# Shaping a nanobody against an octopus glutamic acid-rich protein

The starting design is a nanobody set against the helices and neighbouring strands of Domain-binding glutamic acid-rich 3, from Octopus. All structures and effects here come from computation, and none has been confirmed by experiment.

Target: MPVILYSTSVSGCRATKKKIESIKTVLNSKNIEFTEIDISKDVEDKNKMRSLCGNEAALPPQLFNEEEYLGDYDLFYEAVEAQDVKKFLKLE

Starting nanobody: EVQLVESGGGLVQAGGSLGLSCSASGLIFDKSFWGWYRQAPGKQREFVARIDPTGLELYADTVKGRFTISRDNAKNTVYLQMNSLKPEDTAVYYCSSHLAGKERYWGQGTLVTVSS

Computed backbone of the complex, before any changes:
């Protein structure tokens, strides 16, 4: 699956939980397959997310196509409003 | 400090065209996301167009086919060409830029008024 969602299961932030669930809901509703990586389960996954973003302070959720950085929740939401989610995900 | 300055706003008749530009000062990389947003009186700010570091362009459904975003990374400048303008396009237009995972920088806005 080329689409990768970096998430976390241990955030105390309701906004983060809502963002992650919103992304998953949209991807599922469009039948877009994806791999979810929970960075709270392995620090190497957090480090990889941040390295691939080019930002050592990056926080989930973050979206990738393989190792290509696509954007965070805000950029994903704009793609939803533009009705161009597959284009945003580099699947077209 | 990064500053974004929009220009090119003004009064134009419906059906007309207008070009906006947004110049950045401070530290800007080829890896920035650039966007245009707008806010009409009494409404929430809404997304208009974005260009990502790879050059992928996204447009709000309401402006597709009429507006074109482009950028010149050497000049740290992003552009919005607006064609076939409608009174509904009247708004303050804001430029935005940010690096991956970082907060957005915003300009002060430029007013576009489209008269019927």
């Amino acid at each position: 699956m080329p689409v990768i969602l970096y998430s976390t299961s241990v955030s105390g932030c309701r906004a983060t939980k809502k963002k992650i669930e919103s992304i998953k809901t949209v991807l599922n509703s469009k039948n877009i397959e994806f791999t979810e990586i929970d960075i709270s389960k392995d620090v190497e996954d957090k480090n990889k997310m941040r390295s691939l973003c080019g930002n050592e302070a990056a926080l989930p959720p973050q979206l990738f196509n393989e190792e290509e950085y696509l954007g965070d929740y805000d950029l994903f939401y704009e793609a939803v409003e533009a009705q161009d989610v597959k284009k945003f995900l580099k699947l077209e | 400090e990064v500053q974004l300055v929009e220009s090119g706003g003004g009064l134009v008749q419906a059906g007309g065209s207008l070009g906006l530009s947004c110049s950045a000062s401070g530290l800007i990389f080829d890896k920035s996301f650039w966007g245009w947003y707008r806010q009409a009186p009494g409404k929430q700010r809404e997304f208009v167009a974005r260009i990502d570091p790879t050059g992928l362009e996204l447009y709000a459904d309401t402006v597709k086919g009429r507006f074109t975003i482009s950028r010149d990374n050497a000049k740290n400048t992003v552009y919005l060409q607006m064609n076939s303008l409608k009174p509904e396009d009247t708004a303050v237009y804001y430029c935005s830029s940010h690096l991956a995972g970082k907060e957005r920088y915003w300009g002060q806005g430029t007013l576009v008024t489209v008269s019927s």

Numbering is sequential along each chain, not by an antibody scheme. The binder's Tyr37, Phe47, Arg50 and Arg104 gather around target Glu78, while its Phe33 rests on target Tyr69 and Leu75. CDR2 runs along target Lys87 and Lys90, and CDR3 reaches target Asn55. Each round makes replacements in the binder, starting from and compared with the template, the best design so far.

## Round 1: Phe33Ile/Asp52Gln/Leu58Ile

Phe33 lies against target Tyr69 and Leu75, Asp52 pairs with target Lys90, and Leu58 contacts target Ala79, Asp84, Lys87 and Phe88. The combination appears to impair predicted binding severely. No reliable pose emerges, and no single replacement can be blamed.

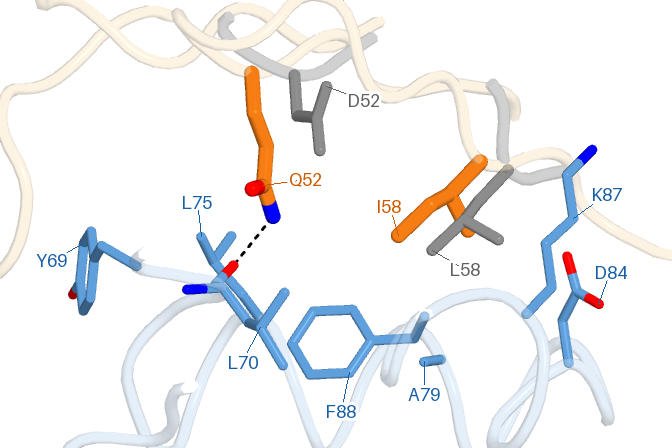
Leu58Ile and Asp52Gln near target Ala79, Lys87 and Phe88, with old side chains gray, new ones orange and target residues blue. Here and below, any dashes link polar atoms that lie close in one sampled model; the discussion ignores those that don't recur across predictions.

## Round 2: Arg104Tyr

Arg104, in CDR3, forms a salt bridge with target Glu78. In this mutant, predicted binding is greatly diminished. The model cannot place the binder with confidence, so this template may depend on that charge pair.

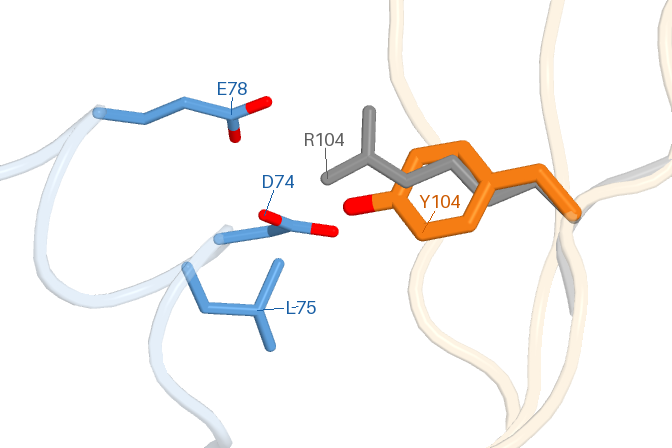
Arg104Tyr laid onto the template's pose, beside target Asp74, Leu75 and Glu78.

## Round 3: Leu56Asn/Glu57Thr/His98Lys/Gly101Ser

Leu56 leans on target Lys87 and Lys90. The backbones of Glu57 and Gly101 hydrogen-bond to target Lys87 and Asn55 respectively, and His98 grazes target Leu75. The outcome is a predicted gain in binding, and this becomes the template.

Asn56 bonds to the backbone of target Lys87, Thr57 adds a bond to that residue, and Lys98 pairs with target Asp72. Ser101 makes only light contact. Better polar matching probably helps, though the credit cannot be divided.

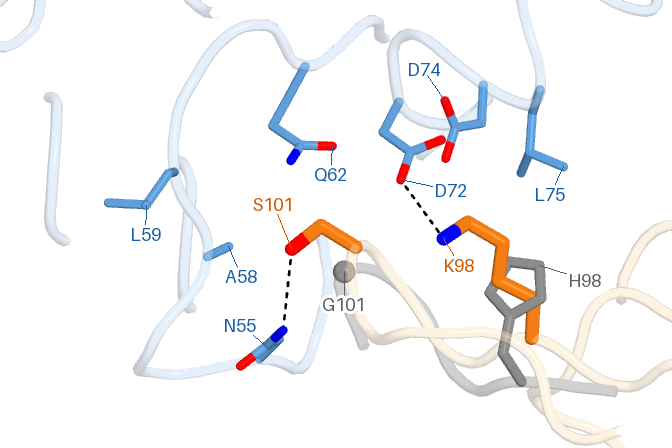
Gly101Ser and His98Lys near target Asn55, Gln62, Asp72 and Leu75.

## Round 4: Leu58Ile

Leu58, in CDR2, sits against target Ala79, Asp84, Lys87 and Phe88. Leu58Ile appears to improve predicted binding and is carried forward. Isoleucine keeps these contacts except Ala79. Its branched shape may fit better, but the contacts do not explain the gain.

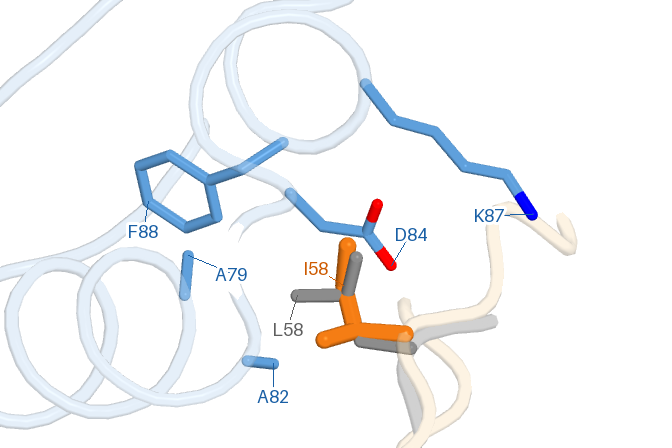
Leu58Ile among target Ala79, Asp84, Lys87 and Phe88.

## Round 5: Phe33Ile

Phe33, in CDR1, now covers target Tyr69, Leu70 and Leu75. Modelled binding of the mutant is sharply diminished. Isoleucine only brushes the two leucines, and binder Ala100 loses its backbone bond to target Asn55. This hydrophobic patch seems to need the ring's reach and breadth.

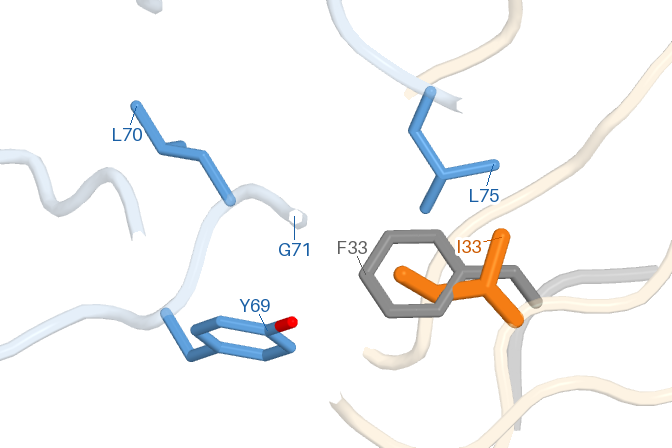
Phe33Ile facing target Tyr69, Leu70 and Leu75.

## Round 6: Leu99Phe/Lys102Glu/Arg104Tyr

Leu99 has no lasting target contact, Lys102 skims target Asn55, and Arg104 pairs with target Glu78. The outcome is a gain in computed binding, and all three join the template.

Tyr104 lies on target Asp74 and Leu75 and hydrogen-bonds to Glu78, while binder Lys98 gains a salt bridge to target Asp74. Phe99 and Glu102 add no evident contact. The tyrosine fared badly in round 2, so its effect seems to depend on context, perhaps on Lys98 supplying positive charge nearby.

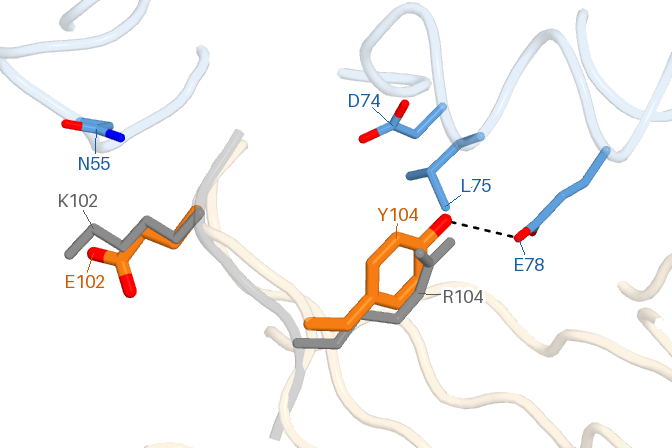
Arg104Tyr and Lys102Glu with target Asn55, Asp74, Leu75 and Glu78.

## Round 7: Ala100Pro

Ala100, in CDR3, touches target Cys53 and Gly54 and bonds through its backbone to target Asn55. Ala100Pro appears to have no real effect on predicted binding, so alanine stays. Proline keeps that bond and rests on target Cys53 and Tyr69, suggesting room for a compact nonpolar residue.

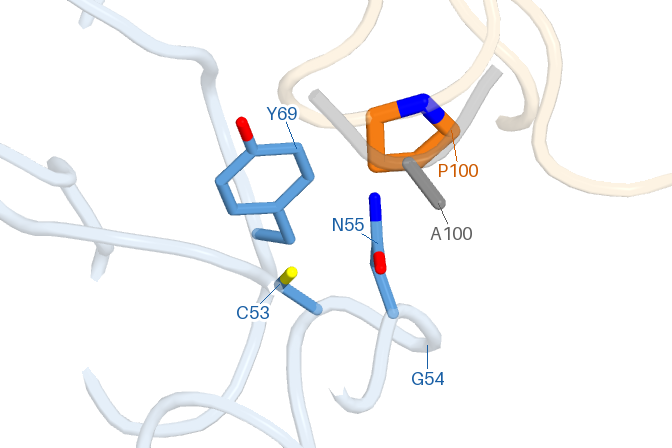
Ala100Pro beside target Cys53, Gly54, Asn55 and Tyr69.

## Round 8: Phe33Leu/Arg50Lys/Lys98Ser/Ser101Phe

Phe33 covers the hydrophobic patch, Arg50 holds target Leu75 and Glu78, Lys98 pairs with target Asp72 and Asp74, and Ser101 now bonds to target Gln62 and Asp72. The mutant's predicted binding is greatly diminished. No dependable pose remains, plausibly because several anchors change at once.

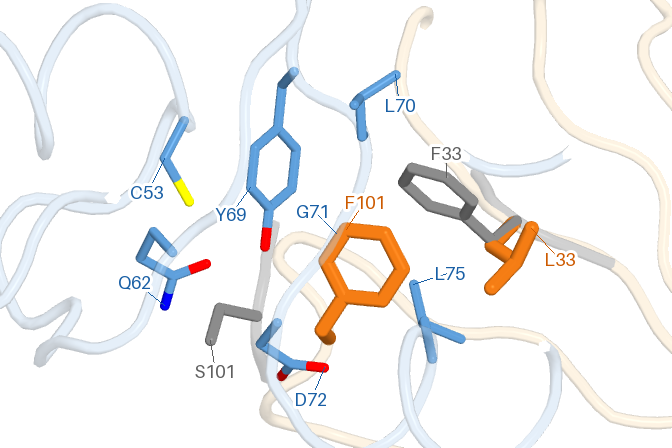
Ser101Phe and Phe33Leu laid onto the template's pose, near target Gln62, Tyr69, Asp72 and Leu75.

## Round 9: Asp52Leu

Asp52, in CDR2, pairs with target Lys90 but lies close to the like charge of target Glu68. The outcome is a large loss of predicted binding. Leucine reaches target Phe88, but the salt bridge goes, as does binder Thr54's hydrogen bond to Lys90. A greasy side chain probably disrupts this polar corner.

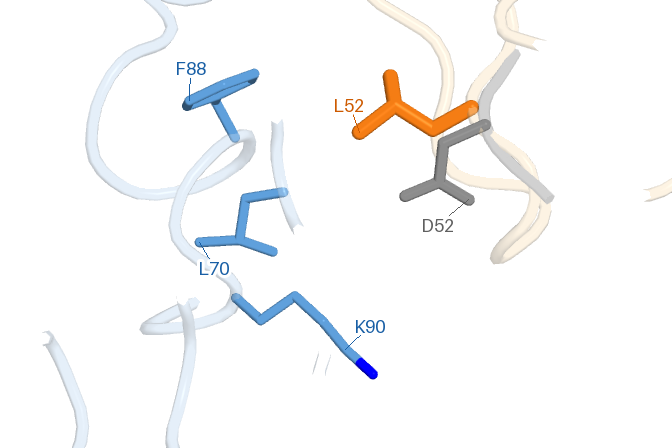
Asp52Leu near target Leu70, Phe88 and Lys90.

## Round 10: Phe33Val/Thr57Ile/Tyr104Met

Phe33 spans target Tyr69, Leu70 and Leu75, Thr57 bonds to target Lys87, and Tyr104 engages target Asp74, Leu75 and Glu78. Together the replacements appear to impair modelled binding. Val33 and Met104 make only faint contact, and Ile57 keeps just its backbone bond. Any of these losses could contribute.

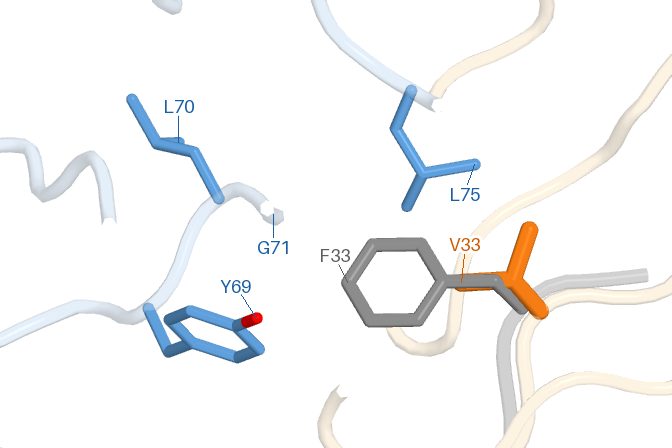
Phe33Val opposite target Tyr69, Leu70 and Leu75.

## Round 11: Ala100Asn

Ala100 nestles against target Cys53 and Gly54, its backbone bonded to target Asn55. Predicted binding of the mutant is diminished, even though asparagine adds hydrogen bonds to the Cys53 and Gly54 backbones. They may not repay the cost of stripping water from an amide.

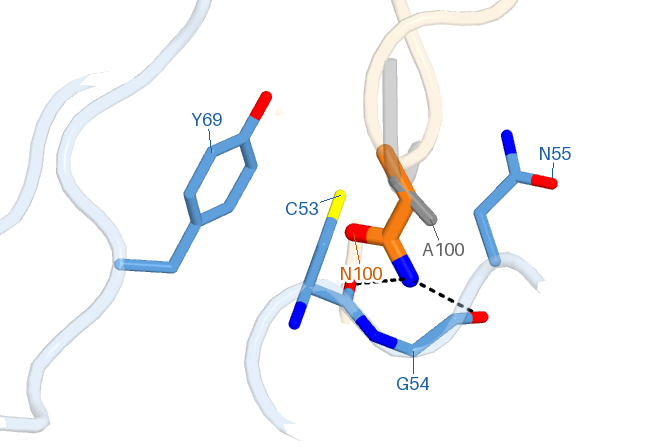
Ala100Asn beside target Cys53, Gly54 and Asn55.

## Round 12: Arg50Gln/Asp52Phe/Thr57Ile/Ser101Ile

Arg50 and Asp52 pair with target Glu78 and Lys90 respectively. Thr57 bonds to target Lys87, and Ser101 to target Gln62 and Asp72. The outcome is a steep loss of computed binding, with no trustworthy pose. Removing so much charged and polar chemistry together is the likely cause.

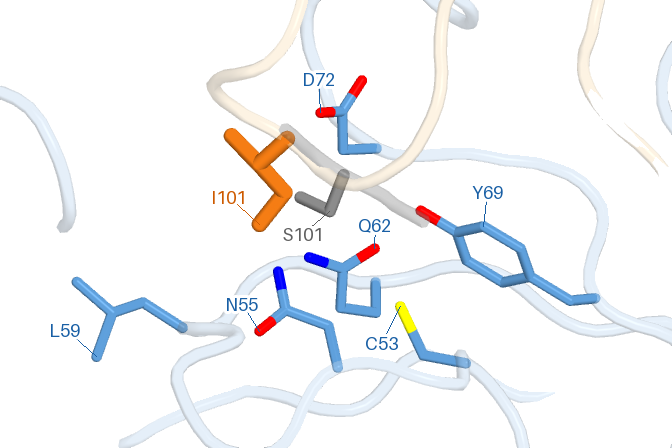
Ser101Ile laid onto the template's pose, near target Leu59, Gln62 and Asp72.

## Round 13: Asn56Lys/Ala100Ser/Ser101His

Asn56 contacts target Lys87 and Lys90, Ala100 meets target Cys53, Gly54 and Asn55, and Ser101 bonds to target Gln62 and Asp72. The set appears to impair predicted binding greatly.

Lys56 keeps its backbone partner but brings positive charge beside the target's lysines. Ser100 finds new hydrogen bonds, while His101 loses those that serine made. The individual effects cannot be separated here.

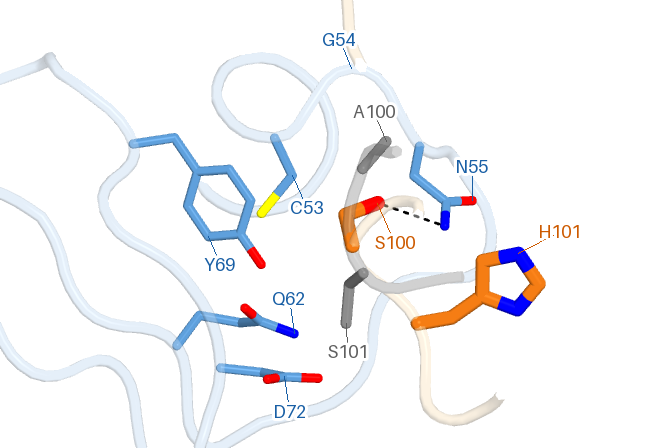
Ala100Ser and Ser101His near target Asn55, Gln62, Tyr69 and Asp72.

## Round 14: Asp52Asn

Asp52 sits between attraction to target Lys90 and repulsion from target Glu68. The mutant's predicted binding is preserved, and the template is unchanged. Asparagine gives up both interactions, and binder Thr54 bonds to Glu68. Set beside round 9, this suggests that a small polar side chain matters more than the charge.

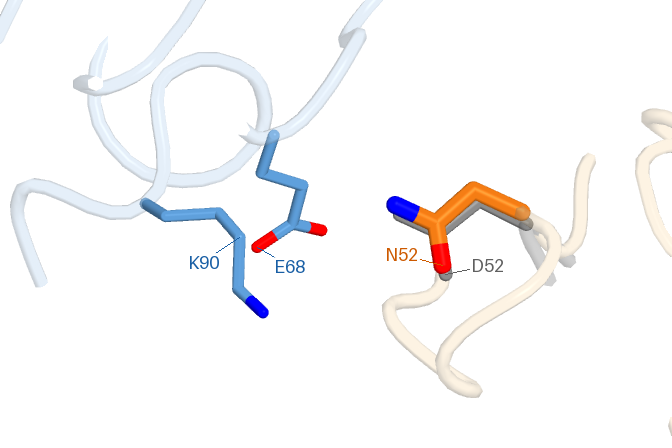
Asp52Asn with target Glu68 and Lys90.

## Round 15: Ser32Tyr

Ser32, in CDR1, makes no steady contact with the target. The outcome is a predicted gain in binding, and Tyr32 enters the template. Tyrosine makes no steady contact either, but binder Phe33 extends to target Gly71, and Ile58 trades target Ala79 for Lys87 and Phe88. The effect is probably indirect, perhaps through loop shape.

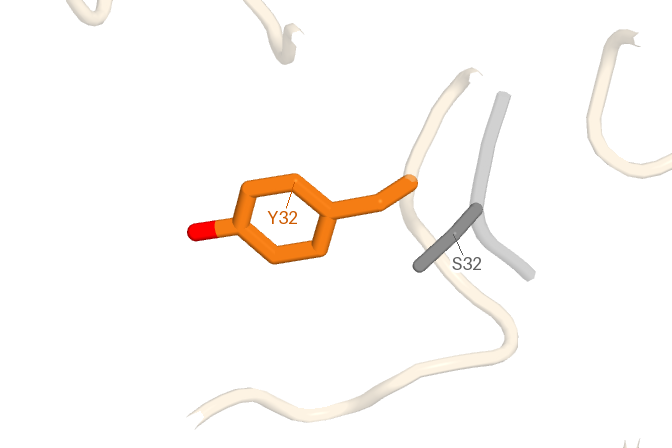
Ser32Tyr, with no target residue close enough to be drawn.

## Round 16: Ser101His

Ser101 now bonds to target Gln62 and the backbone of target Leu59, and through its own backbone to target Asp72. Ser101His appears to impair modelled binding severely. Histidine presses on target Ala58 and Leu59 and keeps only the Asp72 bond. The ring seems too large for this polar niche.

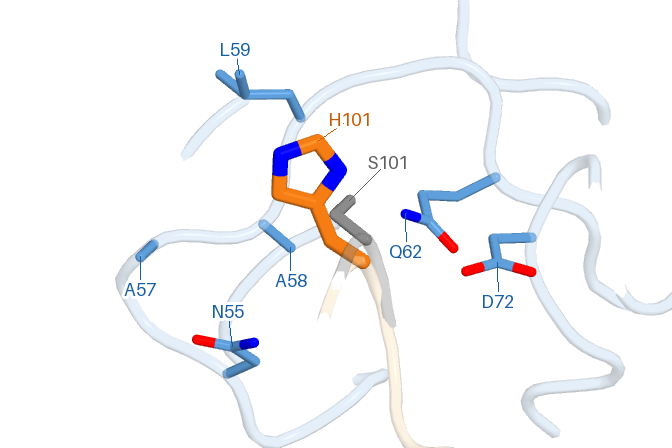
Ser101His among target Ala58, Leu59, Gln62 and Asp72.

## Round 17: Arg50Leu/Thr54Leu/Thr57Ser/Ala100Val

Arg50 holds target Leu75 and Glu78, while Thr54 and Thr57 bond to target Lys90 and Lys87 respectively. Ala100 fits against target Cys53, Asn55 and Tyr69. The mutant's predicted binding is heavily diminished, and its pose is uncertain. Losing the Arg50 salt bridge is one suspect among several.

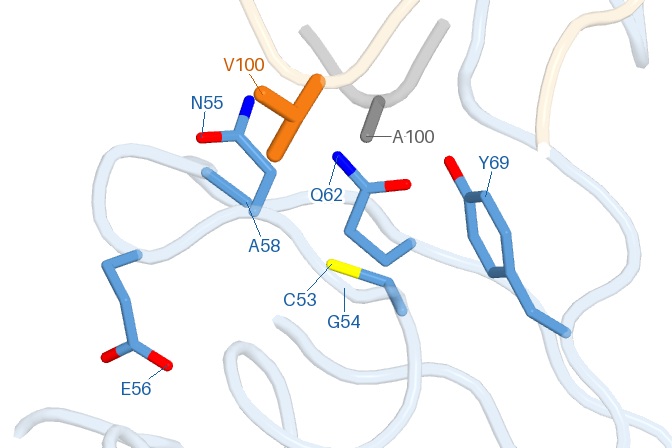
Ala100Val laid onto the template's pose, near target Cys53, Asn55 and Tyr69.

## Round 18: Thr54Gly/Thr57Glu/Ala100Pro/Ser101Gly

The threonines bond to target Lys90 and Lys87, Ala100 makes backbone bonds to target Asn55 and Tyr69, and Ser101 links target Leu59, Gln62 and Asp72. The outcome is a large loss of predicted binding.

Gly54 loses contact, Glu57 keeps only its backbone bond, Pro100 drops the Tyr69 bond, and Gly101 makes just glancing contacts. Proline was tolerated earlier, so the missing hydroxyls are the likelier cause.

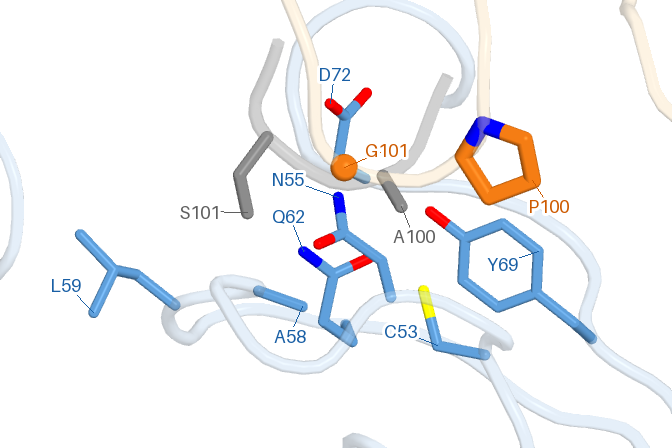
Ala100Pro and Ser101Gly near target Cys53, Asn55, Gln62, Tyr69 and Asp72.

## The best design and what the target wants

The round 15 template is the best overall, with a confidently modelled interface and far better predicted binding than the start. It carries Ser32Tyr/Leu56Asn/Glu57Thr/Leu58Ile/His98Lys/Leu99Phe/Gly101Ser/Lys102Glu/Arg104Tyr.

Final nanobody: EVQLVESGGGLVQAGGSLGLSCSASGLIFDKYFWGWYRQAPGKQREFVARIDPTGNTIYADTVKGRFTISRDNAKNTVYLQMNSLKPEDTAVYYCSSKFASEEYYWGQGTLVTVSS

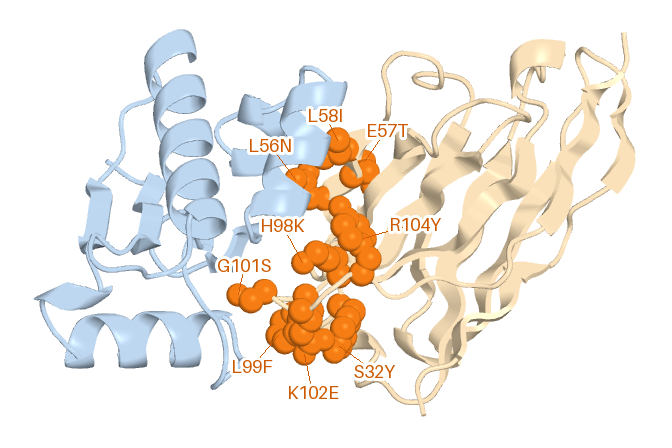
The final complex, with the target pale blue, the binder pale orange and side chains that differ from the start as orange spheres.

The predictions favor an aromatic ring at binder position 33, spread over target Tyr69, Leu70, Gly71 and Leu75, with tyrosine beside it at 32 and isoleucine at 58 against target Phe88. On the target's acidic stretch, they favor binder Lys98 facing Asp72 and Asp74, and binder Tyr37, Phe47, Arg50 and Tyr104 around Glu78. Arg50 and Lys98 were only tested alongside other replacements, and Tyr104 was favored only in a later context.

Near target Lys87 and Lys90, the predictions favor small polar binder residues: aspartate or asparagine at 52, threonine at 54 and 57, and asparagine at 56. At the CDR3 tip, they favor alanine or proline at 100 and serine at 101. They argue against aliphatic replacements at 33, leucine at 52, asparagine at 100, bulk at 101, and removing several polar anchors at once.